Student: What surface does this nanobody cover on its target, the ribonuclease P protein component from Gammaproteobacteria?

Tutor: It covers a strand edge, the neighboring helix and the C-terminal tail. Every structure and outcome here is computed by a model, with no binding measured.

Student: Here are the sequences, numbered sequentially rather than by an antibody scheme.

Target: MSRDFNREKRLLTPRQFKAVFDSPSGKLPGRNVLLLVRENGLPHPRIGLVIGKKSVKLAVERNRIKRQLRETFRLHQMELTGWDIVVISRKGLADLDSPELARQFAKLWRRLSRTPPQAASNPEQGKPAHA

Starting binder: QVQLVETGGGLVQPGGSLRLSCAASGFSVGSSHMGWARQVPGKGLEWVSRINSDGFEWYQDSVKGRFTISRDNAKSTVYLQMNSLKPEDTAVYYCAKIKSPRSSTVDLWGQGTQVTVSS

This is the structural model for those sequences.
Amino acid sequence: MSRDFNREKRLLTPRQFKAVFDSPSGKLPGRNVLLLVRENGLPHPRIGLVIGKKSVKLAVERNRIKRQLRETFRLHQMELTGWDIVVISRKGLADLDSPELARQFAKLWRRLSRTPPQAASNPEQGKPAHA
Amino acid sequence: QVQLVETGGGLVQPGGSLRLSCAASGFSVGSSHMGWARQVPGKGLEWVSRINSDGFEWYQDSVKGRFTISRDNAKSTVYLQMNSLKPEDTAVYYCAKIKSPRSSTVDLWGQGTQVTVSS
Repeated sequence: MSRDFNREKRLLTPRQFKAVFDSPSGKLPGRNVLLLVRENGLPHPRIGLVIGKKSVKLAVERNRIKRQLRETFRLHQMELTGWDIVVISRKGLADLDSPELARQFAKLWRRLSRTPPQAASNPEQGKPAHA
Repeated sequence: QVQLVETGGGLVQPGGSLRLSCAASGFSVGSSHMGWARQVPGKGLEWVSRINSDGFEWYQDSVKGRFTISRDNAKSTVYLQMNSLKPEDTAVYYCAKIKSPRSSTVDLWGQGTQVTVSS
């Protein structure tokens, strides 16, 4: 498997982060974490991590959380096609051990996958009867 | 009996705010997928915002940062807070119960409430 897979699946520039962070089309709260998402029009998802010192003080814990996010994202990425995703940590996230982080993040990816970027165009033709 | 009843529409000046309410009866709002659609004069229906049973909120591009969807399960009510209103927001707004996440299939429509943004 290519060791280069991660670059195309990552938000790398401040401009890419800003596009999602300032103008998300969707928001999904998780346990001690928030997803901001925006449609990207690509045949794959991209992920950016905002695991900040204010919510996760110890660097070793920030690295542990990032590792779990990347690993679980890698396992679910085909289900997330078309989303640019920014993951924002909240206080208390580091209190979860690694098995619980993996479980919570996998659940979070499955929840996001239920709302694909192109799921809803306009409402179906069955307009309100008296409109 | 299962129904949705919208209130809170009206006439407002550009830059103003309105809060739409959608009172639901006959089902649980908190376990349902709900949304607001609007019909702009001379155009078809379009989704404005949606909230899934799991808490996922979605907003169309033209309303991001200005509109907020929310719900109060105890009151069986879904809200649309509309701030910084523009003339192009003028439409009939409909509450909807949606069959599944981001589906275009609607189980139930409300009667609609008119929002007019004009000087």

What happens in the first round, with binder mutations proline 101 to leucine and serine 104 to asparagine, in CDR3?

Tutor: The design ranks worse, so the start remains the current lead. Asn104 hydrogen-bonds to target Ser121, replacing serine's backbone pairing with target Glu124. Binder Thr105 also loses its Glu124 bond, while Leu101 only grazes the target.

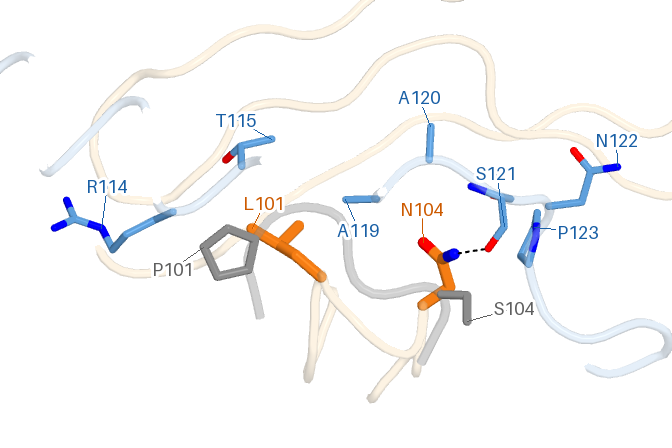
Proline 101 to leucine and serine 104 to asparagine near target Ala119 and Ser121, with old side chains gray, new ones orange and target residues blue. Throughout, dashed lines are the polar contacts of just the one model drawn; the text follows the consensus of the predictions, so the two can differ.

Student: Asparagine 52 to glycine and aspartate 54 to glutamate in CDR2, with serine 104 to proline?

Tutor: Predicted binding is far weaker. No reliable complex emerges. Asn52 bonds to target Thr115 in the current lead, and glycine has no side chain to do so; proline may also disturb the Glu124 pairing.

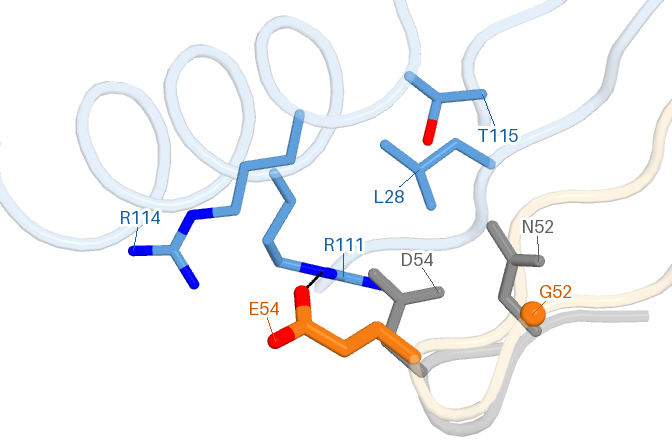
Asparagine 52 to glycine and aspartate 54 to glutamate near target Arg111 and Thr115.

Student: Tyrosine 59 to arginine, with arginine 102 to asparagine?

Tutor: It ranks about the same, and neither is kept. Arg59 retains backbone pairing with target Ser25 and adds a bond to target Pro24, but Asn102 loosens contact with target Pro116. The effects may cancel.

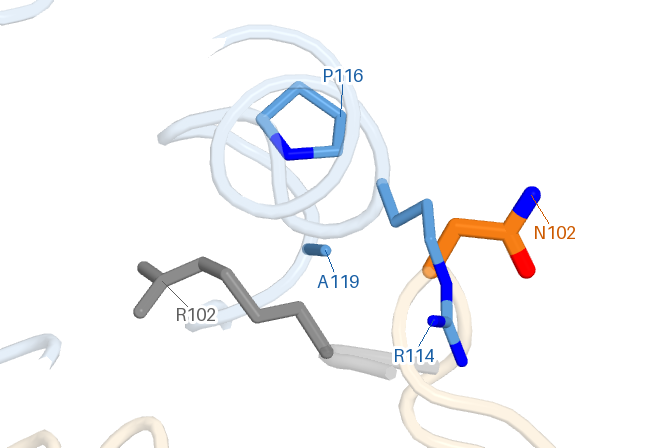
Arginine 102 to asparagine near target Pro116, with the old binder overlaid on the new pose.

Student: Arginine 102 to lysine and serine 103 to arginine?

Tutor: Predicted binding hardly changes, so the current lead stays. Lys102 rests against target Pro116 as arginine did, and Arg103 only brushes target Glu124.

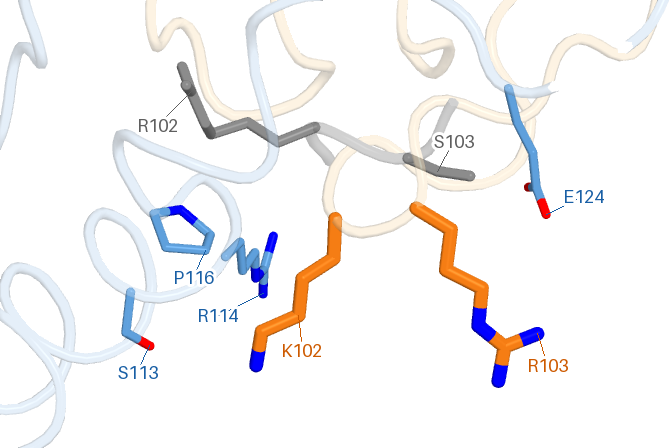
Arginine 102 to lysine and serine 103 to arginine near target Pro116 and Glu124, with the old binder overlaid.

Student: Glutamate 57 to leucine, tyrosine 59 to glutamate and arginine 102 to serine?

Tutor: This ranks better and becomes the current lead. Positions 57 and 59 keep their backbone pairing with target Lys27 and Ser25. Ser102 gains a backbone bond to target Arg114, perhaps because a small, neutral residue approaches that arginine more easily, though no mutation can be credited alone.

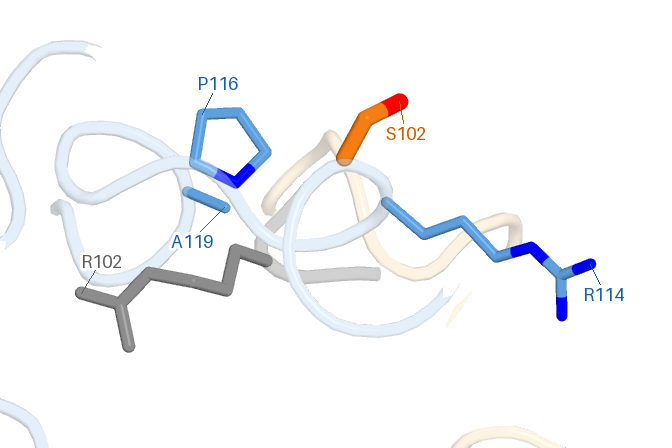
Arginine 102 to serine near target Arg114, with the old binder overlaid.

Student: Aspartate 54 to leucine, phenylalanine 56 to tyrosine and tryptophan 58 to valine?

Tutor: By the model, it is far less likely to bind. Its placement is uncertain, but leucine cannot keep Asp54's salt bridge to target Arg111, nor valine Trp58's hydrogen bond to target Glu39. Tyrosine would also bring a hydroxyl into Phe56's largely hydrophobic site, against target Leu28, Val37, Trp83 and Leu112.

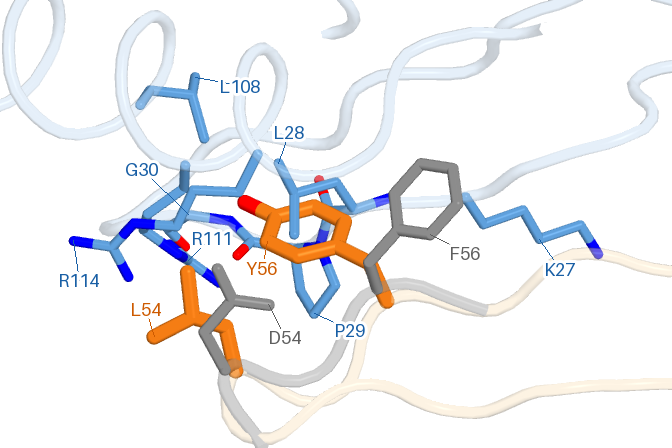
Aspartate 54 to leucine and phenylalanine 56 to tyrosine, overlaid on the earlier pose near target Leu28 and Arg111.

Student: Serine 104 to asparagine and valine 106 to alanine?

Tutor: Predicted binding is stronger, and both join the current lead. Like serine, Asn104 bonds to target Ser121, and it now reaches the backbone of target Asn122. Position 106 makes no lasting contact either way. Asn104 also appeared in the first round's weaker design, so its value may depend on its neighbors.

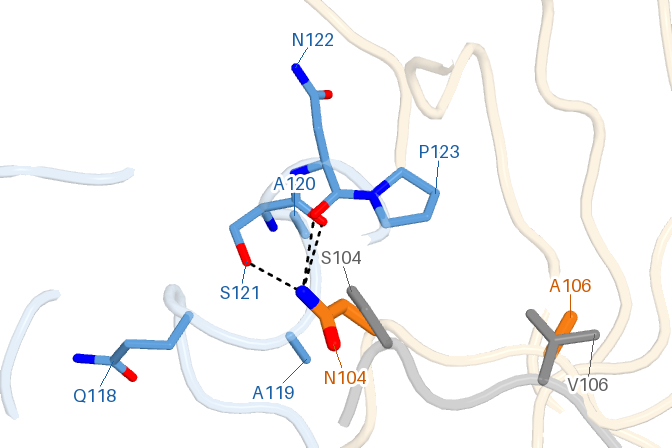
Serine 104 to asparagine and valine 106 to alanine, with target Ser121 and Asn122.

Student: Leucine 57 to methionine, glutamate 59 to tyrosine and serine 100 to glycine?

Tutor: That ranks far worse. The strand pairing survives, though binder Lys64 loses its bond to target Pro24. The contacts hardly explain so large a drop; glycine might loosen CDR3.

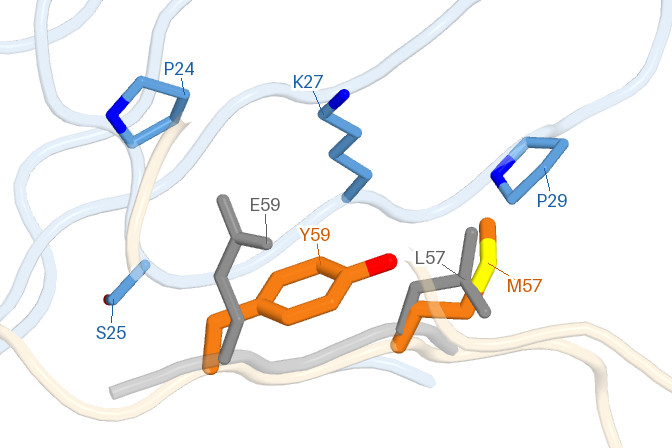
Leucine 57 to methionine and glutamate 59 to tyrosine near target Ser25 and Lys27.

Student: Aspartate 54 to tyrosine, glycine 55 to tryptophan and serine 102 to isoleucine?

Tutor: Predicted binding is much weaker. The model finds no convincing arrangement. Tyrosine removes the charge facing target Arg111, and tryptophan may strain a loop shaped around glycine.

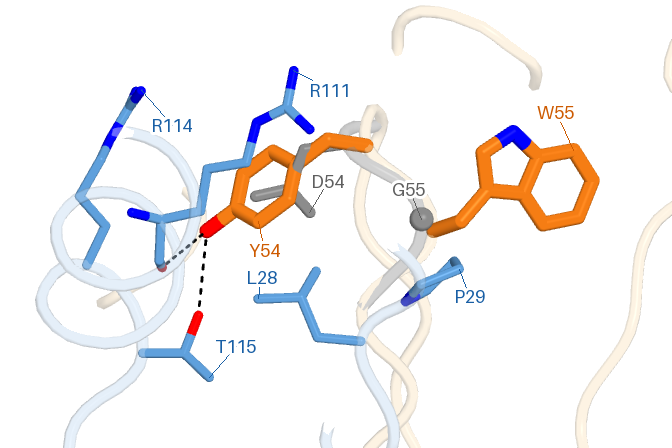
Aspartate 54 to tyrosine and glycine 55 to tryptophan near target Pro29 and Arg111.

Student: Glutamate 59 to tyrosine, serine 100 to glycine and threonine 105 to glutamate?

Tutor: It ranks far worse. Glu105 gains contact with target Gln125, but binder Lys64 again loses its Pro24 bond. Two poor rounds share Tyr59 and Gly100, which casts suspicion on that pair without separating them.

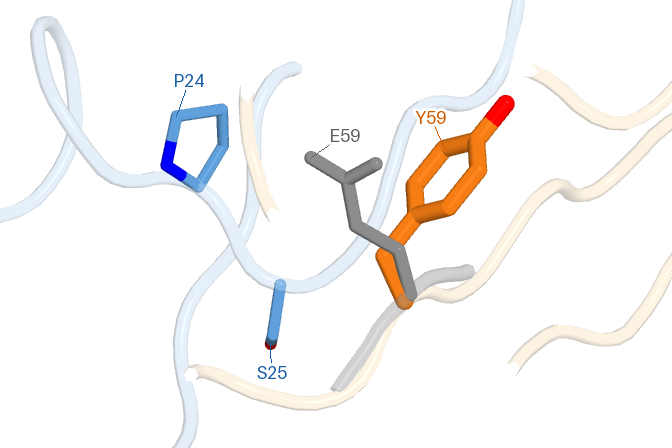
Glutamate 59 to tyrosine near target Pro24 and Ser25.

Student: Serine 102 to arginine, asparagine 104 to methionine and threonine 105 to phenylalanine?

Tutor: Binding becomes far less likely, by the model. There is no dependable structure to inspect, but methionine lacks the amide that probably suits the target's polar tail.

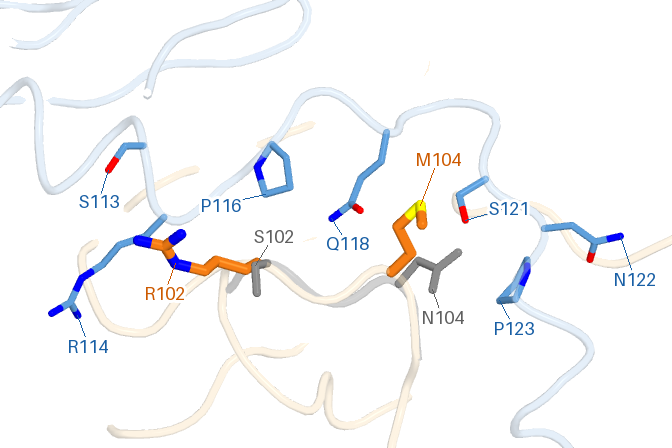
Serine 102 to arginine and asparagine 104 to methionine near target Arg114 and Ser121.

Student: Asparagine 52 to tyrosine, serine 102 to valine and asparagine 104 to histidine?

Tutor: This ranks far worse, with no trustworthy placement. The original residues hydrogen-bond to target Thr115, Arg114 and Ser121 respectively, and bulkier replacements may not fit.

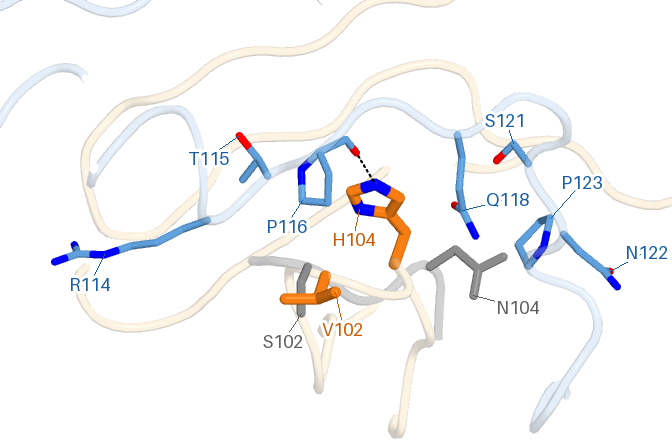
Serine 102 to valine and asparagine 104 to histidine near target Arg114 and Ser121.

Student: Proline 101 to histidine and asparagine 104 to leucine?

Tutor: Predicted binding is far weaker. His101 still bonds to target Thr115, but Leu104 only lies against target Gln118 and Ser121, without asparagine's hydrogen bonds. Binder Ser102 and Arg50 also lose their bonds to target Arg114 and Ala119. Packing seems a poor substitute here.

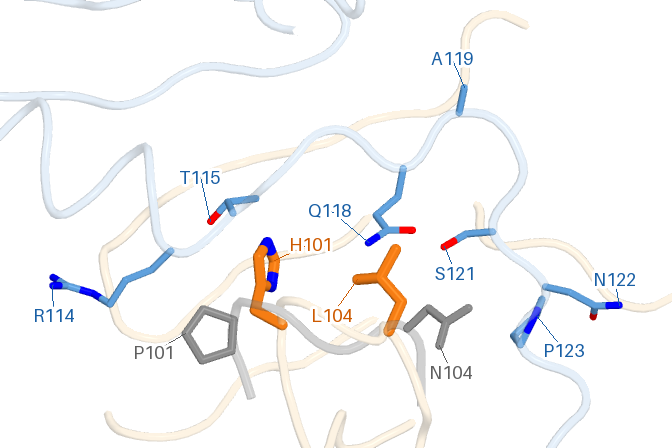
Proline 101 to histidine and asparagine 104 to leucine near target Thr115 and Ser121.

Student: Phenylalanine 56 to aspartate and proline 101 to tyrosine?

Tutor: The model makes this much less likely to bind and cannot place it firmly. Burying a charge in Phe56's hydrophobic site is probably costly, though losing proline's rigidity may contribute.

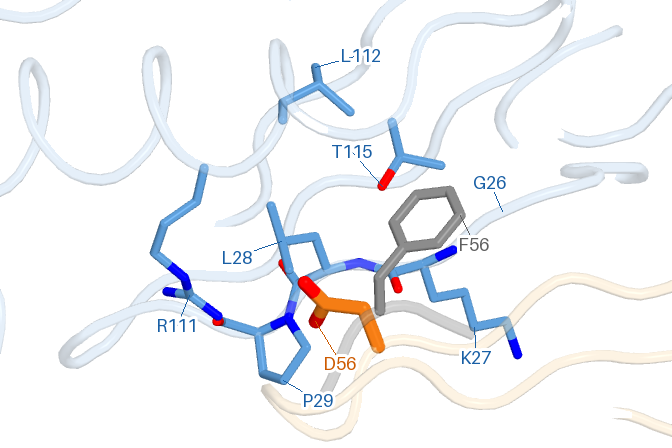
Phenylalanine 56 to aspartate, overlaid on the earlier pose near target Leu28 and Leu112.

Student: Arginine 50 to lysine, serine 102 to glycine and asparagine 104 to proline?

Tutor: The variant ranks far worse. Lys50 bonds to target Gln118 instead of Ala119, while Gly102 and Pro104 merely skim the surface. Losing CDR3's bonds to target Arg114, Thr115, Ser121 and Asn122 is a plausible cause.

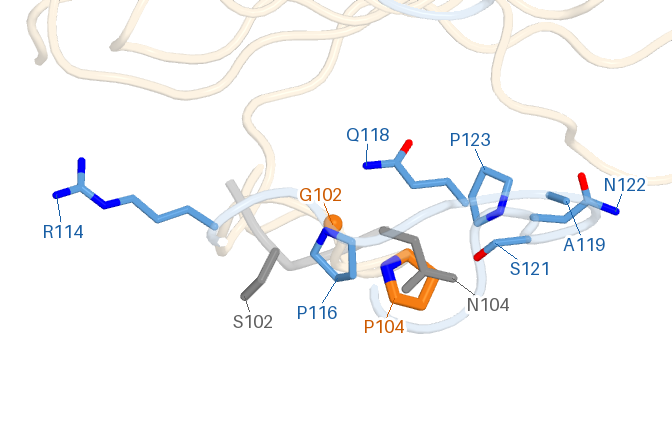
Serine 102 to glycine and asparagine 104 to proline near target Pro116 and Ser121.

Student: What about just aspartate 54 to tyrosine and glycine 55 to tryptophan?

Tutor: Predicted binding is far weaker, even with Ser102 retained. Tyr54 touches target Leu28 and Arg111, and Trp55 meets target Pro29, but the salt bridge is gone, as are CDR3's bonds to target Thr115 and Asn122. The added packing apparently cannot compensate.

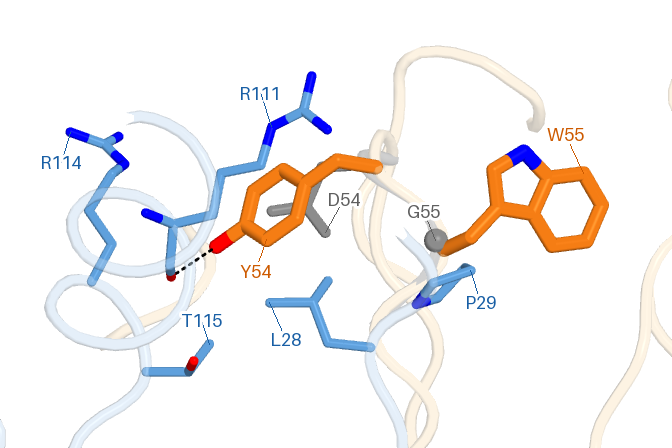
Aspartate 54 to tyrosine and glycine 55 to tryptophan near target Leu28, Pro29 and Arg111.

Student: Leucine 57 to histidine, tryptophan 58 to histidine and asparagine 104 to leucine?

Tutor: It ranks much worse, and its pose is unresolved. His58 may be too short to reach target Glu39, and Leu104 again removes the amide.

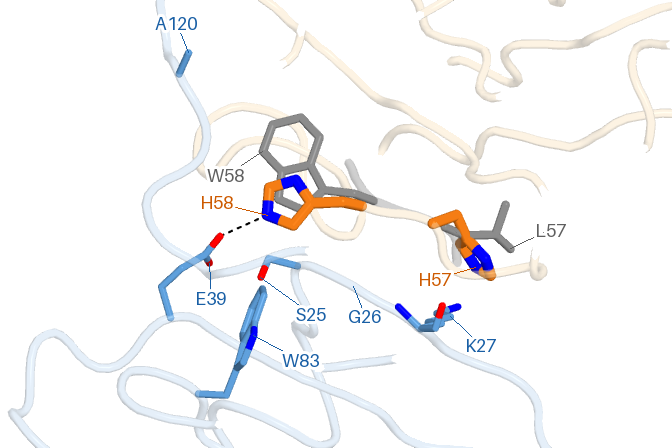
Leucine 57 to histidine and tryptophan 58 to histidine near target Lys27 and Glu39.

Student: Phenylalanine 56 to aspartate, asparagine 104 to histidine and threonine 105 to histidine?

Tutor: It is far less likely to bind, by the model. As in the other Asp56 round, no credible complex forms, consistent with a need for hydrophobic packing there, although the histidines may share the blame.

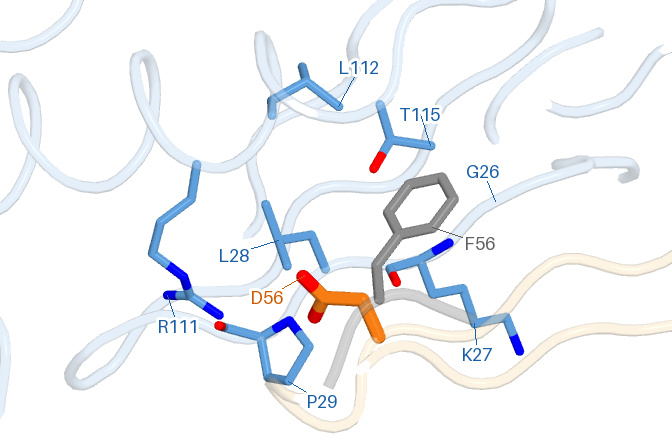
Phenylalanine 56 to aspartate, overlaid on the earlier pose near target Gly26 and Leu112.

Student: Which design is best overall?

Tutor: The one from round seven, carrying Leu57, Glu59, Ser102, Asn104 and Ala106. It ranks far better than the start, with moderate confidence in its predicted interface.

Final binder: QVQLVETGGGLVQPGGSLRLSCAASGFSVGSSHMGWARQVPGKGLEWVSRINSDGFLWEQDSVKGRFTISRDNAKSTVYLQMNSLKPEDTAVYYCAKIKSPSSNTADLWGQGTQVTVSS

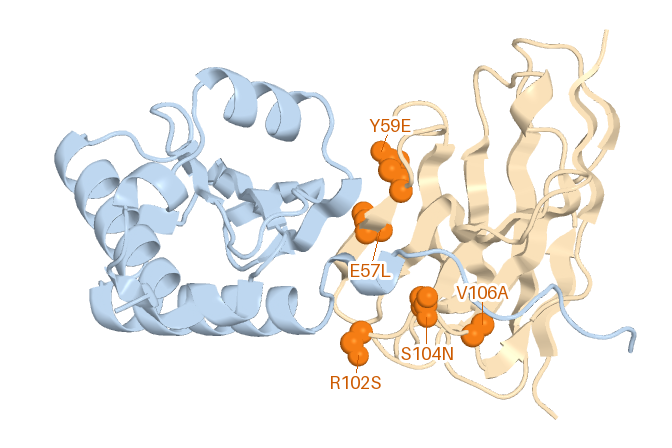
The final complex, with the target pale blue, the binder pale orange and side chains that differ from the start as orange spheres.

Student: What does this target want from a binder?

Tutor: The predictions favor a CDR2 with hydrophobic Phe56 between strand and helix, acidic Asp54 facing target Arg111, and Trp58 and Asn52 bonding to target Glu39 and Thr115. Binder positions 57 and 59 pair with the strand through their backbones. In CDR3, the predictions favor Pro101 and compact polar residues at 102 and 104, while framework Leu45, Trp47 and Trp109 cradle target Pro123.

Designs fare poorly in the model with a charge at 56, bulky rings at 54 and 55, glycine at 100 alongside tyrosine at 59, or hydrophobic residues, histidine or proline at 104. Because mutations always come in groups, each preference remains an inference.